# Nanobody replacements against ribosomal RNA small subunit methyltransferase E

The target was ribosomal RNA small subunit methyltransferase E from Flavobacteriales.

Target sequence: MELFYNSNIDKNTKKFILDNEDVKHILRVKRKKIGDIIEFTNGKGFGFECAIEKIEKKKIYFTIRNSVEKKNSNNLHIGICLLKSSTRFEFFLEKATEIGIKEITPIISKNTVKKNINVVRSKNKIISAMKQSLKYSMPKLNNLEFFESFCTNSTEESKFICTCRNIKKIPISKIIKLDGAVKFLIGPEGDFNNEEINHSIKNRFTPVSLGNSRLRAETAAIIVSSAFSTFK

Starting nanobody, numbered sequentially along the chain: QVQLVESGGGLVQAGGSLRLSCTASGRKESINMFAWFRQAPGKEREFLATVKLDGSGTYYMDSVKGRFTISRDKGKNTVYLQMDSLKPEDTAVYYCTAIFMNGGYVAYWGQGTQVTVSS

All structures were modelled, and all outcomes came from computed interface scores rather than from experiments.

## Trial 1: Y59L

The replacement Y59L, in CDR2 of the binder, lowered predicted affinity. It exchanged an aromatic ring and its hydroxyl for a smaller aliphatic side chain. Neither the starting design nor the variant could be placed reliably on the target, so no contacts explained the difference. The starting design remained the incumbent.

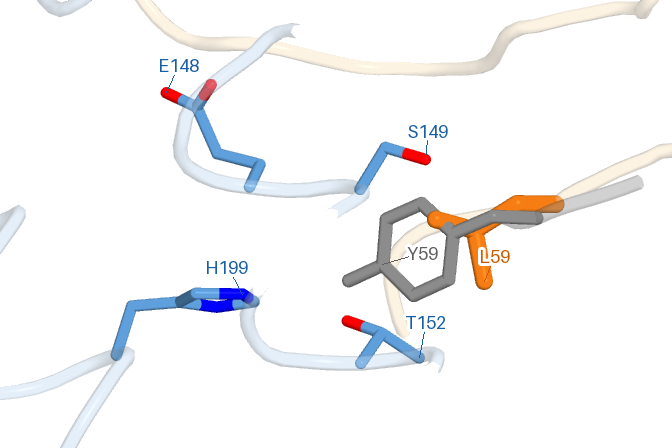
Y59L is shown with the old side chain in gray, the new one in orange, and target residues E148, S149, T152 and H199 in blue. Only one of the repeated predictions is pictured each time, with dashes for its possible hydrogen bonds; the text goes by what most predictions agree on, which may be fewer bonds.

## Trial 2: A35P

With A35P in CDR1, the design was inferior by the score. Its binding mode was again uncertain, leaving no contacts to compare. Proline restricts the backbone and lacks an amide hydrogen, which may have suited this part of the nanobody poorly. Alanine was retained.

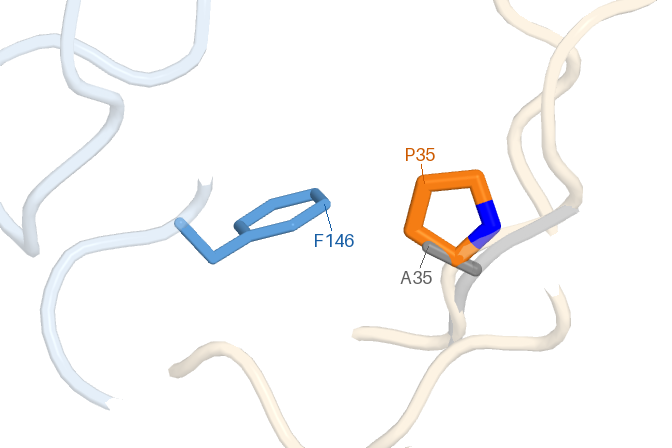
A35P is shown near target F146, with the old binder laid onto the new pose.

## Trial 3: G104I

Predicted affinity was higher with G104I in CDR3. The glycine version had no dependable placement, whereas this one settled on the target with binder I104 against target N116 and N118, both in a strand. Isoleucine is β-branched and favors an extended backbone, so it may have steadied CDR3 beside that strand while adding surface for packing. The variant became the incumbent.

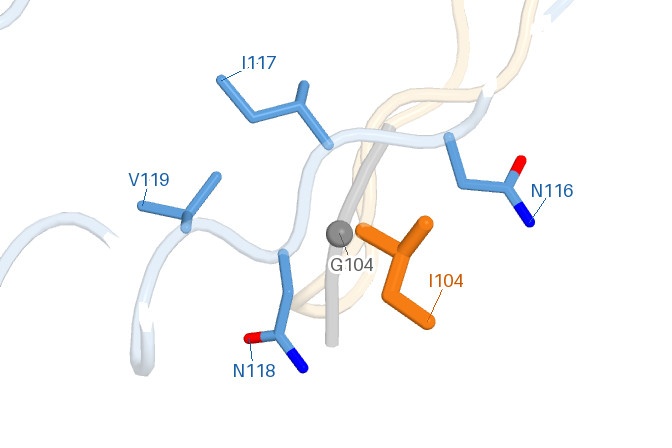
G104I is shown beside target N116, I117, N118 and V119.

## Trial 4: D54M and I104V

Combining D54M in CDR2 with I104V in CDR3 gave a design inferior to the incumbent by the score. Binder D54 had only grazed target N143, while binder I104 had rested on target N116 and N118. After the replacements, the model no longer gave a trustworthy complex. The shorter valine may have packed less well, but the methionine could also have been responsible. Neither was kept.

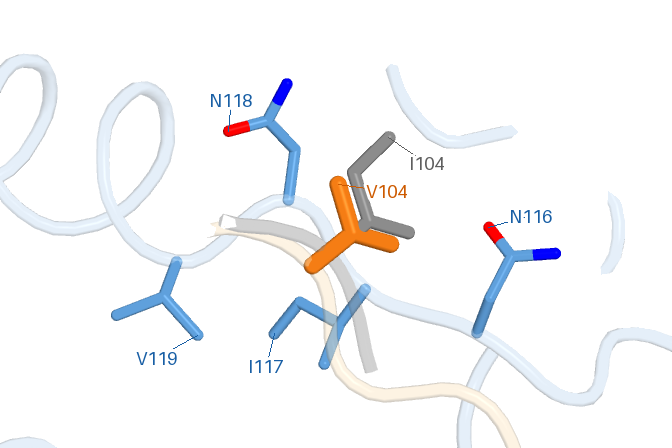
I104V is shown with target N116, I117, N118 and V119.

## Trial 5: I99G and Y105W

Two CDR3 replacements, I99G and Y105W, left predicted affinity about the same. Glycine gave up the packing of binder I99 against target L144 and F146. Tryptophan preserved the tyrosine's backbone hydrogen bond to target I117 and its packing on target I117, V119 and L144. It lost the hydrogen bond and packing with target N143 but reached target F89, P106 and L141.

Elsewhere, binder M33, E44 and R45 gained contact with target L144, N193 and K110, respectively, and binder N32 stopped packing against target N143. Gains and losses may have cancelled, and the incumbent stayed.

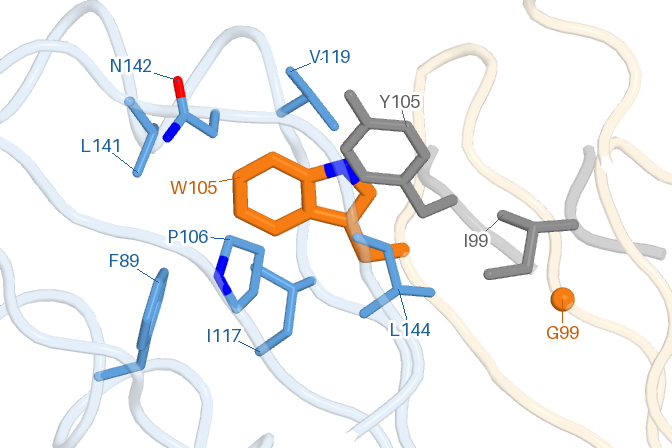
Y105W and I99G are shown with target residues including F89, P106, I117, V119, L141 and L144.

## Trial 6: K52Y

The CDR2 replacement K52Y was inferior by the score. Binder K52 had lain against target E145 and formed a salt bridge with it, while the tyrosine variant could not be positioned with confidence. A neutral ring cannot supply the lysine's positive charge, so loss of the charge pair was a likely cause. Lysine was retained.

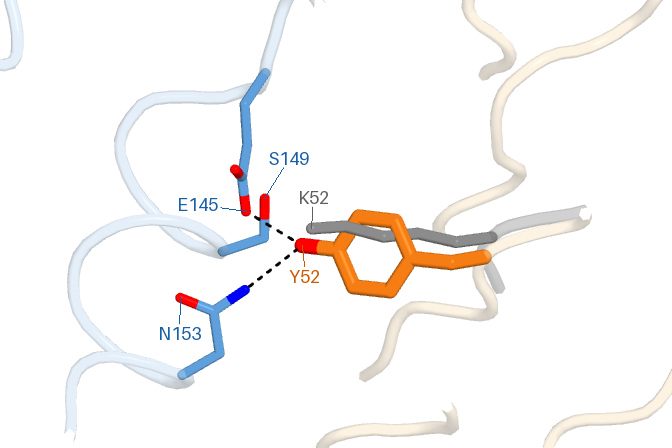
K52Y is shown near target E145, S149 and N153.

## Trial 7: M33W and I104Y

Predicted affinity was far lower when M33W in CDR1 was paired with I104Y in CDR3. In the incumbent, binder M33 touched target F146 and binder I104 lay against target N116 and N118. The variant had no convincing binding mode. One or both aromatic side chains may have been too bulky, though the trial did not separate them. Both were discarded.

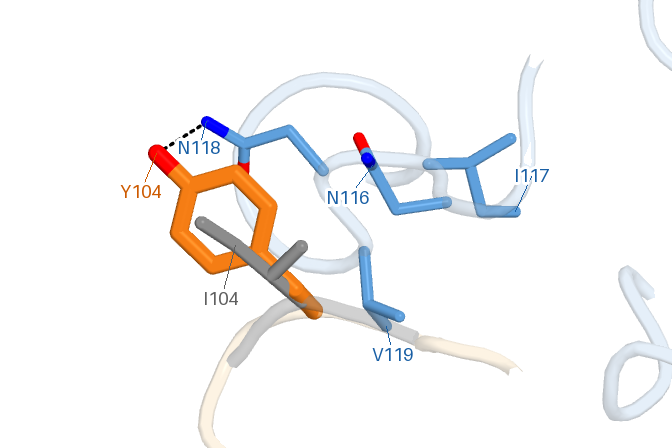
I104Y is shown alongside target N116, I117, N118 and V119.

## Trial 8: G103F and I104S

Together, G103F and I104S in CDR3 were about level with the incumbent by the score. Binder F103 made the same backbone hydrogen bond to target V119 as glycine had. Serine gave up the isoleucine's packing and only brushed target I117, N118 and V119, while a salt bridge appeared between binder D62 and target K202.

Isoleucine at binder position 104 was therefore dispensable in this combination, perhaps because the new salt bridge or a less flexible residue 103 compensated. The pair was not carried forward.

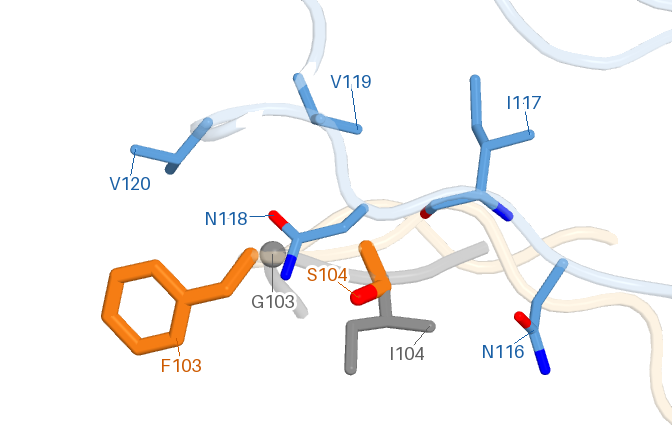
G103F and I104S are shown with the target stretch from N116 to V120.

## Trial 9: G103R

G103R, in CDR3, was superior by the score. The backbone hydrogen bond to target V119 persisted, and the arginine added packing against target V120, in a helix. No salt bridge was seen for it, so the benefit plausibly came from the long side chain or from a backbone less flexible than glycine's. G103R joined G104I in the incumbent.

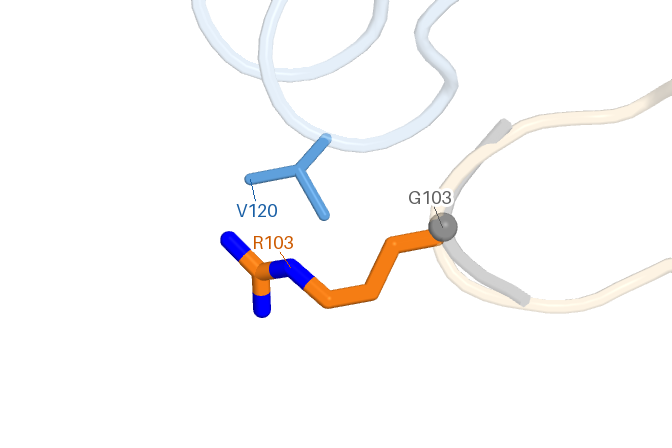
G103R is shown next to target V120.

## Trial 10: M33I and K52T

The variant carrying M33I in CDR1 and K52T in CDR2 had much lower predicted affinity. Binder M33 had contacted target F146, and binder K52 had paired with target E145, but no reliable complex emerged once they were replaced. As in trial 6, removing the lysine's charge may have been costly, although branching at position 33 could have contributed. The incumbent was unchanged.

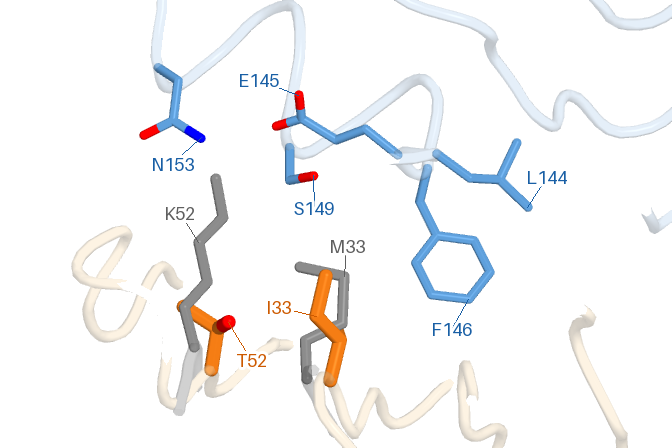
M33I and K52T are shown with target L144, E145, F146, S149 and N153.

## Trial 11: M33K and Y105T

With M33K in CDR1 and Y105T in CDR3, predicted affinity was far higher. Like methionine, binder K33 lay against target F146, but it also formed a salt bridge with target E145 and a hydrogen bond to the backbone of target L144. Binder T105 kept the backbone hydrogen bond to target I117 and the packing on target L144. It shed the tyrosine's packing on target I117, V119 and N143, along with the hydrogen bond to N143.

Lysine seemed well matched to this target loop, offering a hydrocarbon stem to the ring and a charged tip to the neighboring acid. Its share of the gain could not be separated from the threonine's, and both entered the incumbent.

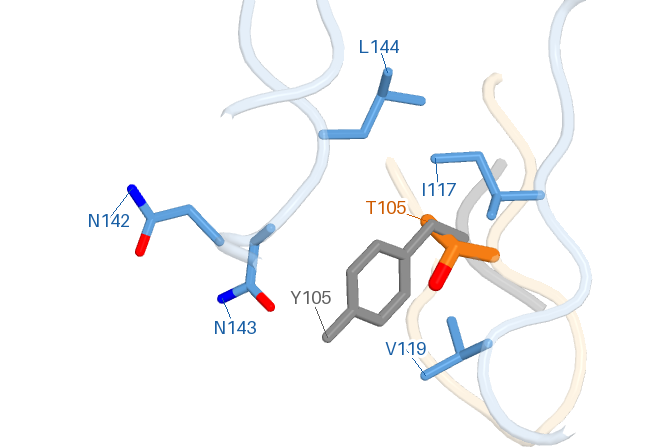
Y105T is shown with target I117, V119, N142, N143 and L144.

## Trial 12: R103Y and V106Q

The CDR3 pair R103Y and V106Q made no appreciable difference by the score. Tyrosine maintained the backbone hydrogen bond to target V119 but lacked the arginine's contact with target V120. Glutamine rested on target N116, as valine had. This suggested that both positions tolerated varied side chains and that the V120 contact was not essential. The incumbent kept R103 and V106.

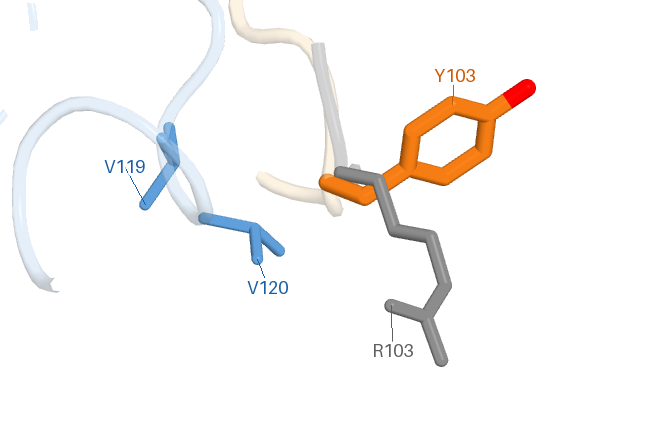
R103Y is shown beside target V119 and V120.

## Trial 13: N32D

Predicted affinity was essentially unchanged by N32D in CDR1. Asparagine had made only glancing contact with target N143, whereas aspartate packed against it and formed a hydrogen bond. Binder K33 also gained packing on target E145. The contacts did not explain why these additions brought no benefit, and the replacement was not adopted.

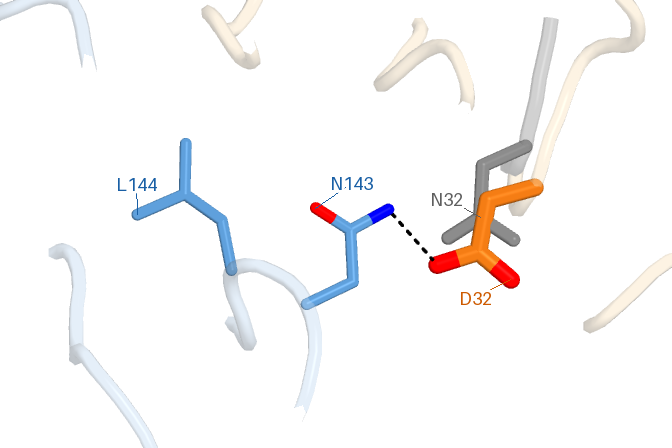
N32D is shown with target N143 and L144.

## Trial 14: R103K

By the score, R103K in CDR3 was on a par with the incumbent. Lysine retained the backbone hydrogen bond to target V119 and the packing on target V120, and added a backbone hydrogen bond to V120. The two long, positively charged side chains appeared interchangeable here. Arginine stayed.

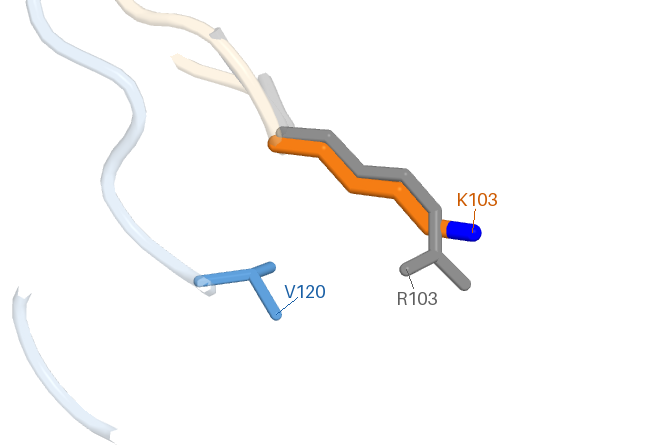
R103K is shown near target V120.

## Trial 15: N32R and I99T

N32R in CDR1 together with I99T in CDR3 was far inferior by the score. Binder N32 had scarcely reached target N143, and binder I99 had packed against target L144 and F146. The variant's position on the target was unresolved.

A polar threonine may have suited that hydrophobic patch poorly, or arginine may have crowded the target loop. Since glycine at position 99 had been tolerated alongside Y105W, loss of the isoleucine could not simply be assumed to be the cause. Both replacements were dropped.

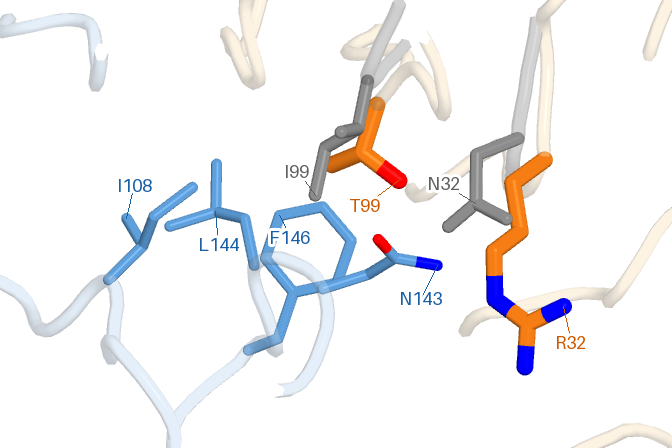
I99T and N32R are shown with target I108, N143, L144 and F146.

## Trial 16: N102G and A107L

The CDR3 replacements N102G and A107L raised predicted affinity. Binder residue 102 only skimmed target V119, before and after. Leucine kept the alanine's backbone hydrogen bond to target K115 and added packing against target I108, K115 and F146. Binder R103 also gained a backbone hydrogen bond to target V120.

Leucine plausibly filled a largely hydrophobic space that alanine could not reach, while glycine may have let the loop adjust. Neither was tested alone, and both passed into the incumbent.

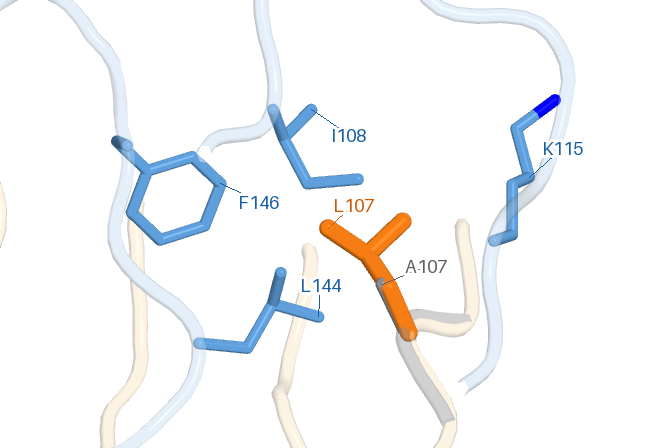
A107L is shown among target I108, K115, L144 and F146.

## Trial 17: K52L and L107K

Predicted affinity was much lower with K52L in CDR2 and L107K in CDR3. Binder K52 had formed a salt bridge with target E145. Binder L107 had nestled against target I108, K115 and F146, with a backbone hydrogen bond to K115. The variant could not be placed reliably.

One replacement removed a positive charge beside an acid, and the other introduced one at a hydrophobic site next to a target lysine. Either could have accounted for the decline, and neither was kept.

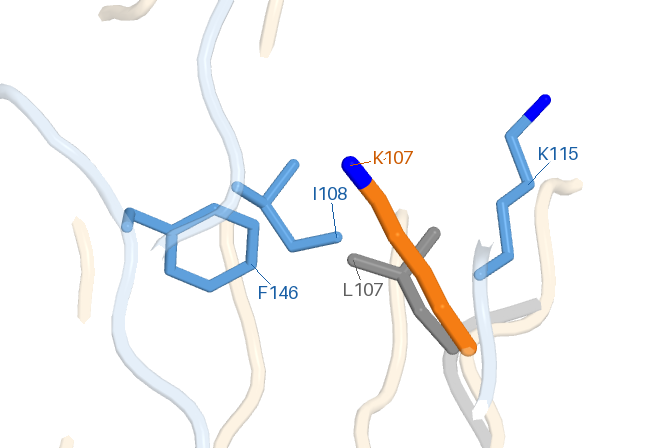
L107K is shown near target I108, K115 and F146, with the variant laid onto the earlier design's pose.

## The design with M33K, N102G, G103R, G104I, Y105T and A107L

The best design overall was the incumbent from trial 16. It was far superior to the starting nanobody by the score, and its interface was predicted with confidence.

Final sequence: QVQLVESGGGLVQAGGSLRLSCTASGRKESINKFAWFRQAPGKEREFLATVKLDGSGTYYMDSVKGRFTISRDKGKNTVYLQMDSLKPEDTAVYYCTAIFMGRITVLYWGQGTQVTVSS

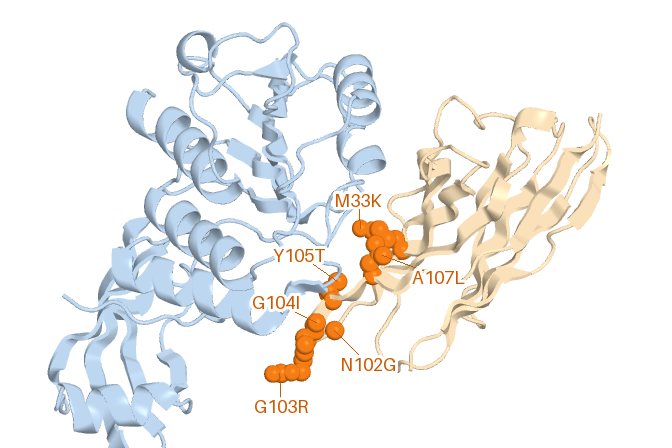
The whole final complex is shown with the target in pale blue, the binder in pale orange, and side chains that differ from the start as orange spheres.

## What the predictions favored

The predictions favored a CDR3 running along target K115 to V120, held by backbone hydrogen bonds from binder R103, T105 and L107. Arginine or lysine served at binder position 103, and aromatic residues were tolerated there in paired replacements. Isoleucine was preferred to glycine at 104. At 105, a small threonine was enough in the company of K33.

Target F146 was the hydrophobic center of the modelled interface, surrounded by binder K33, A35, F37, F47, T97, I99 and L107. The best design had aliphatic side chains at 99 and 107, which also reached target L144 and I108, respectively. Next to this patch, the predictions favored lysines at binder positions 33 and 52, both paired with target E145. Binder Y59 and M61 extended the interface over target E148 and nearby residues.

The changes to avoid on their own were Y59L and A35P, both tested only in the starting design, and K52Y. Every variant lacking binder K52 had lower predicted affinity. The evidence against tryptophan or isoleucine at 33, valine or tyrosine at 104, arginine at 32, methionine at 54, threonine at 99 and lysine at 107 was less direct, because each was tried only with another replacement.